Scientist: The target is a bacterial CBS domain-containing protein: MPAKTAKDIMTTKVVTVKPSTSIEDAARLLVRRKISGVPVVDEKDKTKVVGVLTEADLLASPAGAKTVADVMKKRVISVSPDTSVDEIAETLVKKKIKRVPVIDAGKLVGIVSRIDVLRAKYGQ

The starting minibinder is: MADYPELSPAEFDRLLRRAARISEEARRDGGWGDDSDLSDEELRIVLVNWLARRAERRRARRA

Backbone model:
Amino acid sequence: MPAKTAKDIMTTKVVTVKPSTSIEDAARLLVRRKISGVPVVDEKDKTKVVGVLTEADLLASPAGAKTVADVMKKRVISVSPDTSVDEIAETLVKKKIKRVPVIDAGKLVGIVSRIDVLRAKYGQ
Amino acid sequence: MADYPELSPAEFDRLLRRAARISEEARRDGGWGDDSDLSDEELRIVLVNWLARRAERRRARRA
Repeated sequence: MPAKTAKDIMTTKVVTVKPSTSIEDAARLLVRRKISGVPVVDEKDKTKVVGVLTEADLLASPAGAKTVADVMKKRVISVSPDTSVDEIAETLVKKKIKRVPVIDAGKLVGIVSRIDVLRAKYGQ
Repeated sequence: MADYPELSPAEFDRLLRRAARISEEARRDGGWGDDSDLSDEELRIVLVNWLARRAERRRARRA
């Protein structure tokens, strides 16, 4: 059996927002879906990740901020579909993050969380 | 949104400041980090209250 990788454990139906999404609409999405953050994808190419946005980012919005572009983080840490579960775990610990997008040839194909890694290593 | 508690103004302001620090520290440490002393649920409660207060301000301006 080949070793498990990101493609084996990832969530493929990824909730995203666009830079033009209002900060209120983004907040409602995070609340409704009970998620703490989402990738931000390009306006024209919904597979291209251009940033990340968290609940904390929204709450830290400066006066005058109106859109996700105004508050999003542009530095995106990611893995490939072939990245091993152990390497993903190391990345999450080293970078102090709870999840990473999975990027294949520049395209968003999934997301892997700490829970996905734990489930893959230790059970169902 | 109806399943989340309403925060007093003092509680909201205090938690909002903590959330802002989390976002700033994540920026310094490279972005998408949730490694904080506020849980995902606590942040969501603050976010629901944030939304409610913005909606009230909008209604007040129209009235």

All structures and binding outcomes here are computed predictions, not measurements. What does the first step, M1V, A26S and R54H, do?

Colleague: It is predicted to diminish binding. In the starting design, our reference, binder M1 rests against target R28, binder A26 grazes target K73, and binder R54 forms a salt bridge with target E24. Histidine, shorter and mostly neutral, may forfeit that bridge, but the variant cannot be placed reliably.

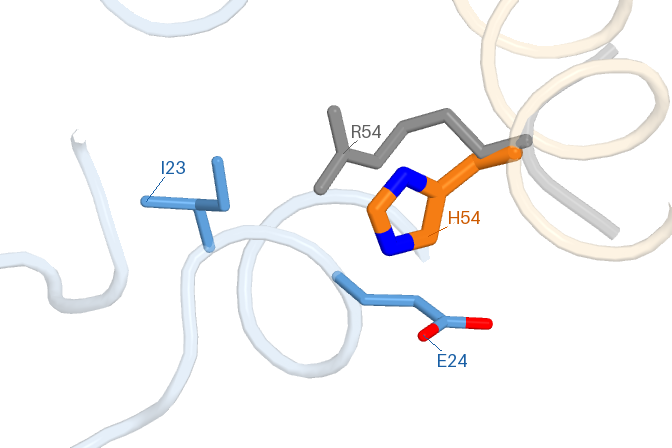
R54H near target I23 and E24, with the old side chain gray, the new one orange and target residues blue. These views use one predicted model apiece and draw its polar contacts as dashes; a bond that most other predictions lack is treated as absent in the text.

Scientist: What about L51F with R54L?

Colleague: Predicted binding diminishes, with no dependable pose. Binder L51 normally lies against target E24, A27 and R28. A ring might crowd that helix, while leucine at binder position 54 cannot pair with the glutamate's charge.

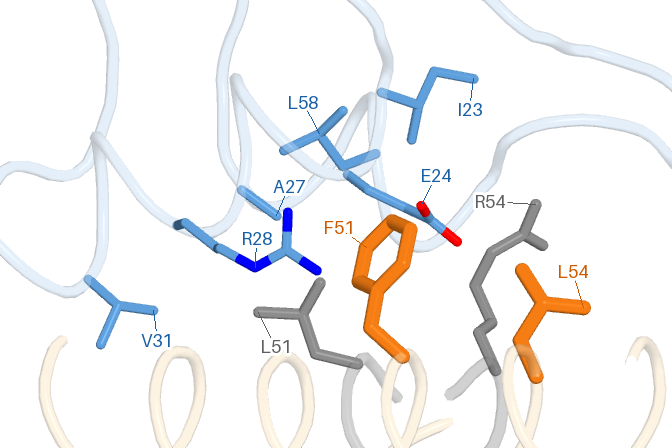
L51F and R54L near target E24, A27 and R28.

Scientist: And R27Q, W32F and G33P?

Colleague: Together they are predicted to boost binding, and become the reference. Binder Q27 still meets target K73 and adds a backbone hydrogen bond to R75. Binder F32 occupies tryptophan's site among target G37, V38, P39, V52, R99 and P101, giving up T54 and I111 but bonding backbone to backbone with K98. Binder P33 only skims the target, while its neighbour D34 gains a backbone bond to target K96. The smaller ring and rigid proline may position the loop for these bonds.

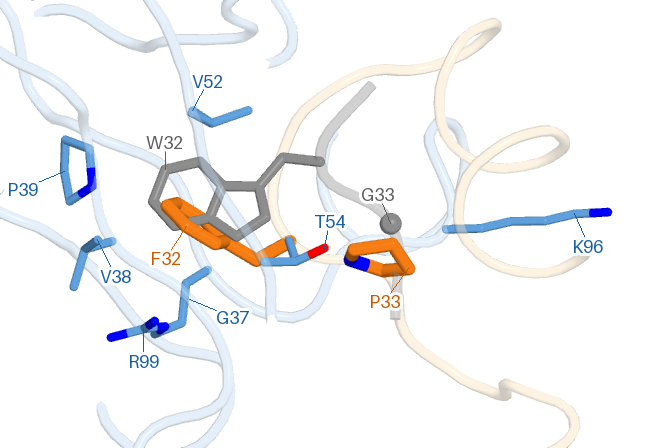
W32F and G33P near target G37, P39, V52, K96 and R99.

Scientist: Next come D35S and V46A.

Colleague: This pair boosts predicted binding and carries forward. Binder position 35 has no lasting contact either way, and A46 touches target L59 as valine does. Elsewhere, binder A19 gains target A56 and binder L47 gains target L30, while binder A20 leaves target A60. Alanine may let the helices settle differently, though neither edit is isolated.

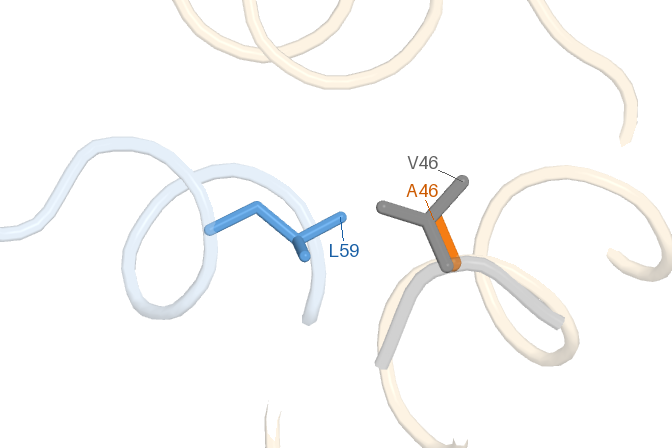
V46A beside target L59.

Scientist: How do I22V and L43Y fare?

Colleague: They are predicted to diminish binding sharply. Binder V22 retains target A56, and binder Y43 keeps target E55 and A56 while adding L59. Tyrosine may be too bulky, but the contacts don't explain the drop.

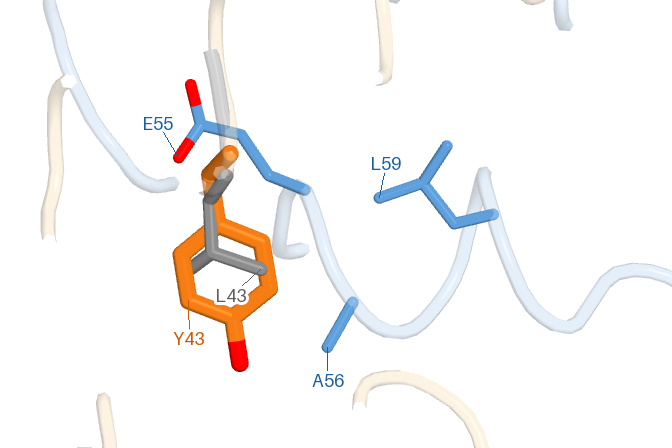
L43Y near target E55, A56 and L59.

Scientist: What happens with A26G and D29H?

Colleague: A boost in binding is predicted, so both join the reference. Binder position 26 still grazes target K73. Binder H29 brushes target R75 and I77, as aspartate does, and now K95 too, while binder F32 loses a contact with target I111. These marginal changes leave the gain unexplained.

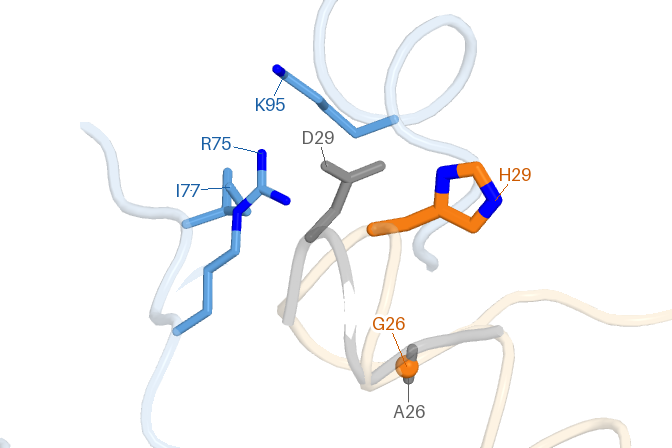
D29H and A26G with target R75, I77 and K95.

Scientist: Then A19R, P33E and A46D?

Colleague: Predicted binding diminishes greatly, and no reliable pose emerges. Binder A19 and A46 both sit against hydrophobic target L59, where burying charges is probably costly. P33E also removes proline's constraint from the loop skimming target K96 to K98.

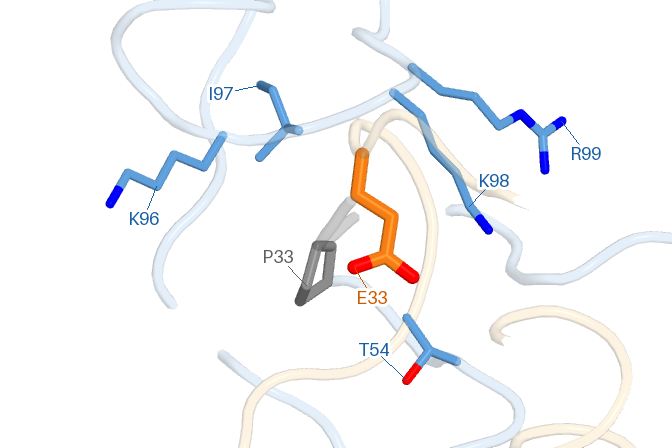
P33E, overlaid on the reference pose, near target T54, K96, I97 and K98.

Scientist: What of D34N, D40S and R44F?

Colleague: These are predicted to diminish binding severely. The variant's placement is uncertain, but each edit removes a charge used in a salt bridge: binder D34, D40 and R44 pair with target R114, K98 and E55, respectively. Losing that complementarity is a plausible cause.

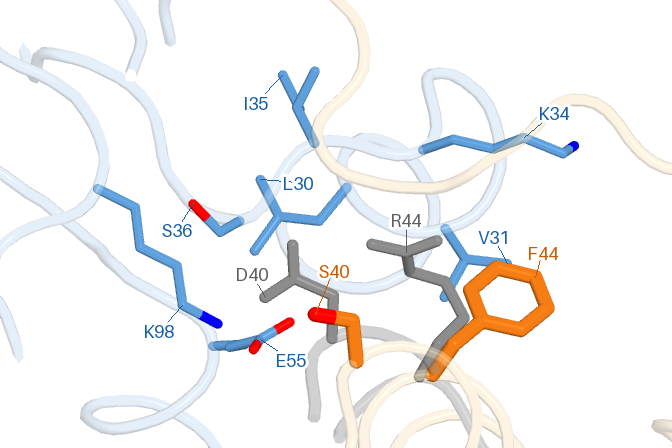
R44F and D40S near target V31, K34, E55 and K98.

Scientist: The next step is A19V, L43N and L51F.

Colleague: It strongly diminishes predicted binding, leaving no trustworthy pose. Binder A19 fits against target A56 and L59, binder L43 against target E55 and A56, and binder L51 beside target A27. Added bulk at 19 or 51, or polarity at 43, could each spoil that fit.

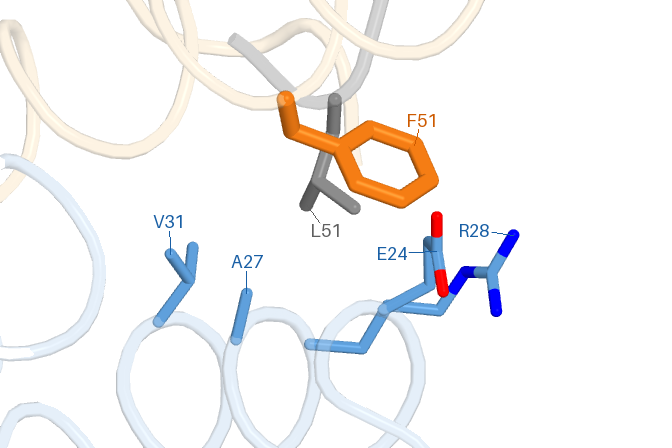
L51F near target E24, A27, R28 and V31.

Scientist: How about D40E and R44H?

Colleague: Binding is predicted to diminish. Binder E40 preserves the salt bridge to target K98. Binder H44 still touches target K34 but loses V31 and the bridge to E55, suggesting that arginine's reach and charge matter.

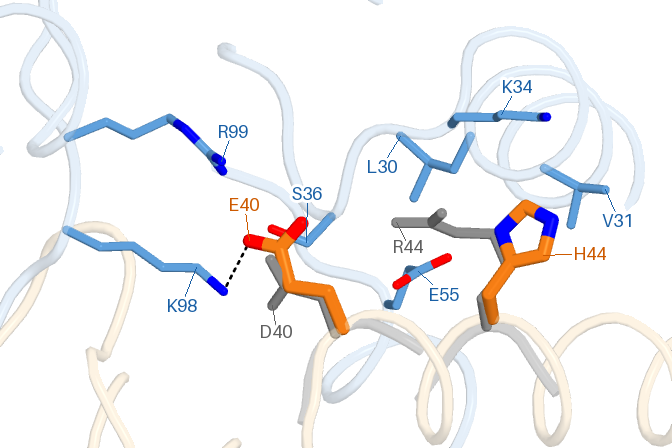
R44H and D40E near target V31, K34, E55 and K98.

Scientist: And H29L, F32W and R54Q?

Colleague: They diminish predicted binding. Binder L29 stays peripheral, while W32 adds target I111 and a hydrogen bond to the backbone of target G37. However, binder Q54 touches target E24 without the salt bridge, and binder S23 loses its hydrogen bond to target K73. Such losses may outweigh the gains.

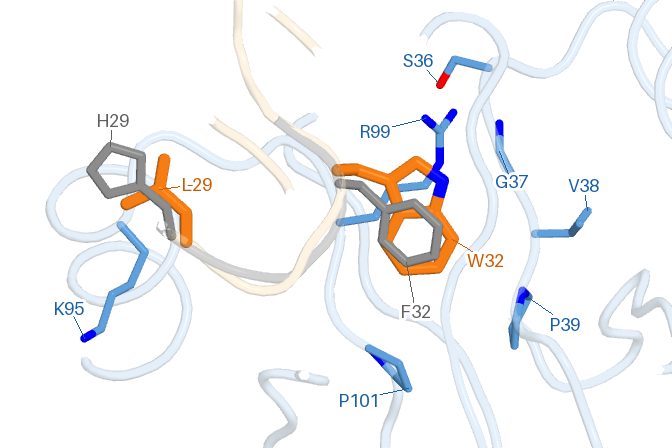
F32W and H29L near target G37, P39, K95 and R99.

Scientist: What do G26A, H29D and F32W give?

Colleague: They are predicted to diminish binding markedly. Binder A26 still grazes target K73, binder D29 gains a salt bridge to target K95, and binder W32 again adds target I111 and the bond to G37. The richer contacts don't account for the result.

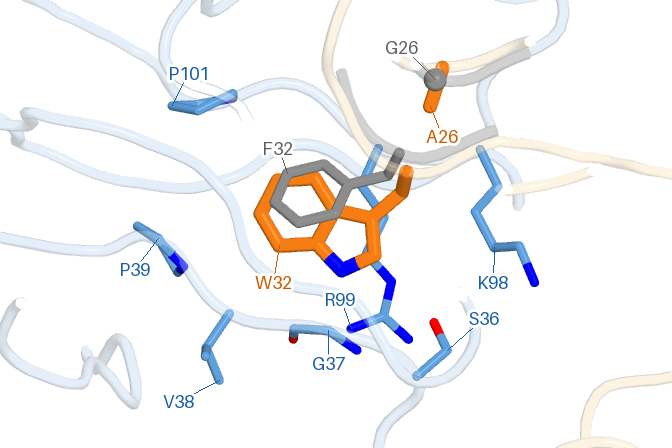
F32W and G26A with target G37, P39, K98 and R99.

Scientist: Now E25R, R28E and L38A in the binder?

Colleague: This combination is predicted to boost binding and becomes the reference. Binder positions 25 and 38 make no persistent contact before or after, and 28 keeps its backbone hydrogen bond to target R75. Binder L43 shifts from target A56 to L59. Any benefit seems indirect, perhaps through the binder's own shape.

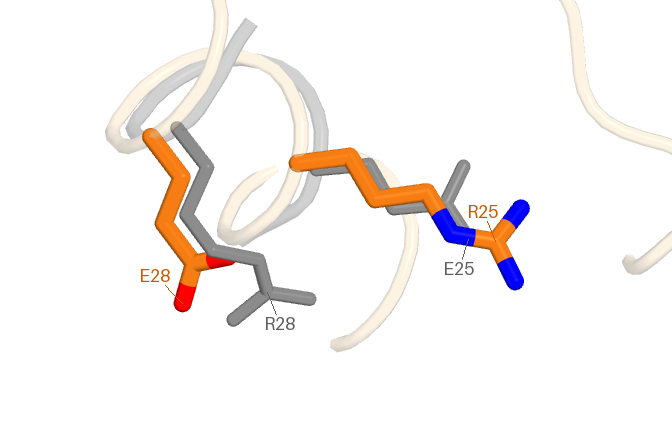
R28E and E25R on the binder, with no target residue close enough to draw.

Scientist: What follows from L47V and L51Y?

Colleague: Predicted binding diminishes steeply. Binder V47 keeps target A27, V31, E55 and L59 but no longer reaches L58. Binder Y51 gains a hydrogen bond to target R28 but leaves A27. Binder E28, F32 and L43 also lose contacts, so altered helix packing may unsettle the wider interface.

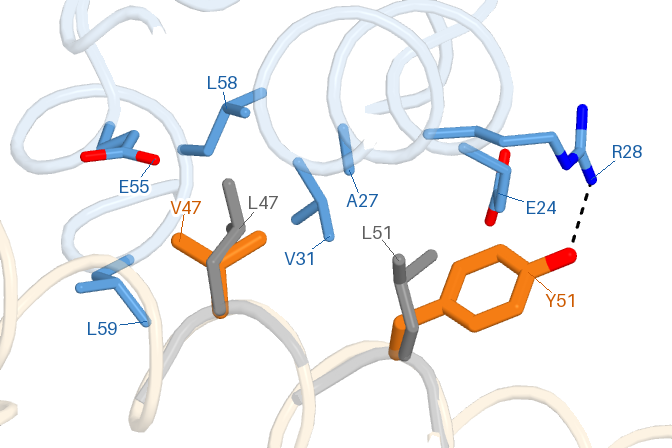
L47V and L51Y near target A27, R28, L58 and L59.

Scientist: And E28K with V48M?

Colleague: Predicted binding is essentially unchanged, so the reference stays. Binder K28 keeps the backbone bond to target R75, which needs no particular charge, and binder M48 meets target V31 as valine does.

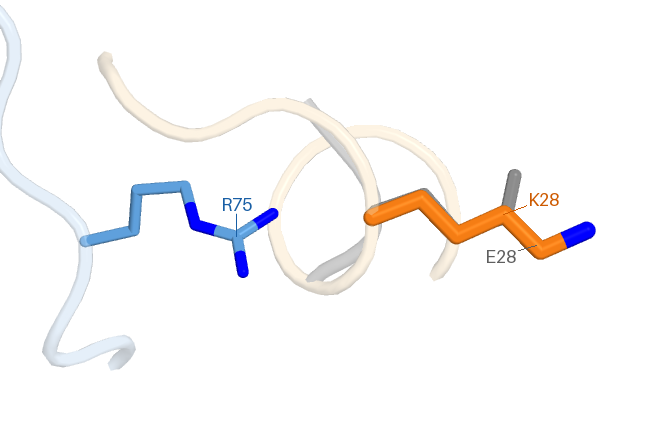
E28K beside target R75.

Scientist: What about G30R and D40Y?

Colleague: They are predicted to diminish binding substantially. Where glycine makes only glancing contact, binder R30 engages target T54, K73 and I77 and forms a salt bridge with D57. But binder Y40 trades the bridge to target K98 for contact with S36, and binder G31 loses its backbone bond to target R75. The missing bridge or a distorted loop may be responsible.

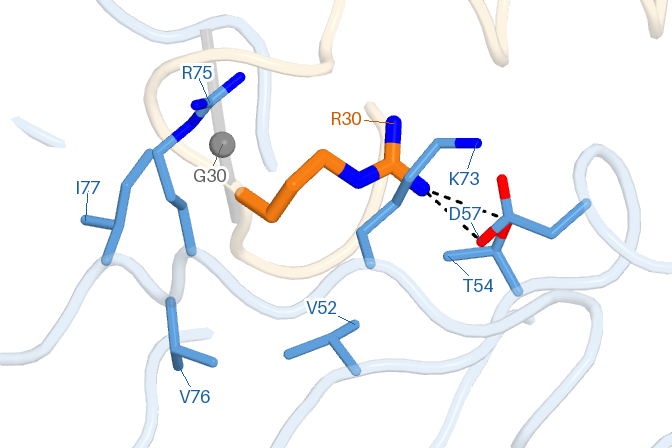
G30R near target T54, D57, K73, R75 and I77.

Scientist: How do Q27E, D34N and L51K turn out?

Colleague: Binding is predicted to diminish greatly, with no reliable placement. Binder Q27 ordinarily rests on target K73, where glutamate seems reasonable. Likelier problems are that binder N34 cannot form the salt bridge to target R114, and binder K51 brings positive charge toward target A27 and R28.

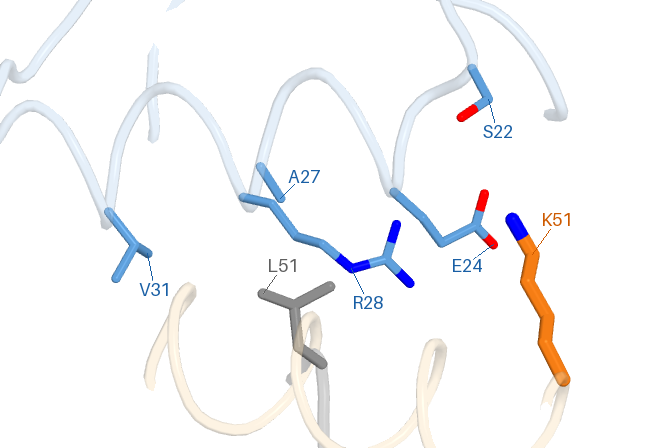
L51K, overlaid on the reference pose, near target E24, A27 and R28.

Scientist: Which design is best overall?

Colleague: The one carrying E25R, A26G, R27Q, R28E, D29H, W32F, G33P, D35S, L38A and V46A, which together are predicted to boost binding greatly over the start, with a confidently modelled interface. Its sequence is: MADYPELSPAEFDRLLRRAARISERGQEHGGFPDSSDASDEELRIALVNWLARRAERRRARRA

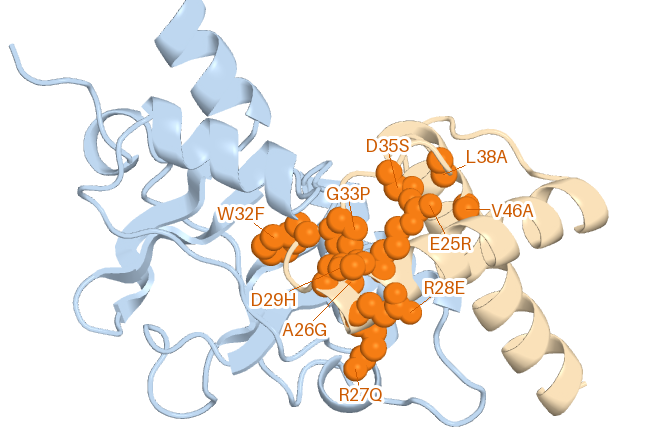
The final complex, with the target pale blue, the binder pale orange and side chains that differ from the start as orange spheres.

Scientist: So what does this target want from a binder?

Colleague: The predictions favor a closely fitted hydrophobic face over target A27, V31, A56, L58 and L59: small alanines at binder positions 19 and 46, leucines at 43, 47 and 51, and support from L16, I22 and W50. Binder position 48 appears to accept valine or methionine.

In the binder's loop, they favor G30, F32 and P33, with the phenyl ring against target P39 and V52, and the backbone bonding to target R75, K96 and K98. Around this, they favor acidic binder D34 and D40 facing target R114 and K98, and long, basic binder R44 and R54 facing target E55 and E24, while binder S23 hydrogen-bonds to target D57 and K73.

Because the edits come in groups, individual preferences remain inferences. Still, the predictions argue against removing those salt bridges, putting charge or bulkier rings into the hydrophobic face, or choosing a residue just because it adds contacts.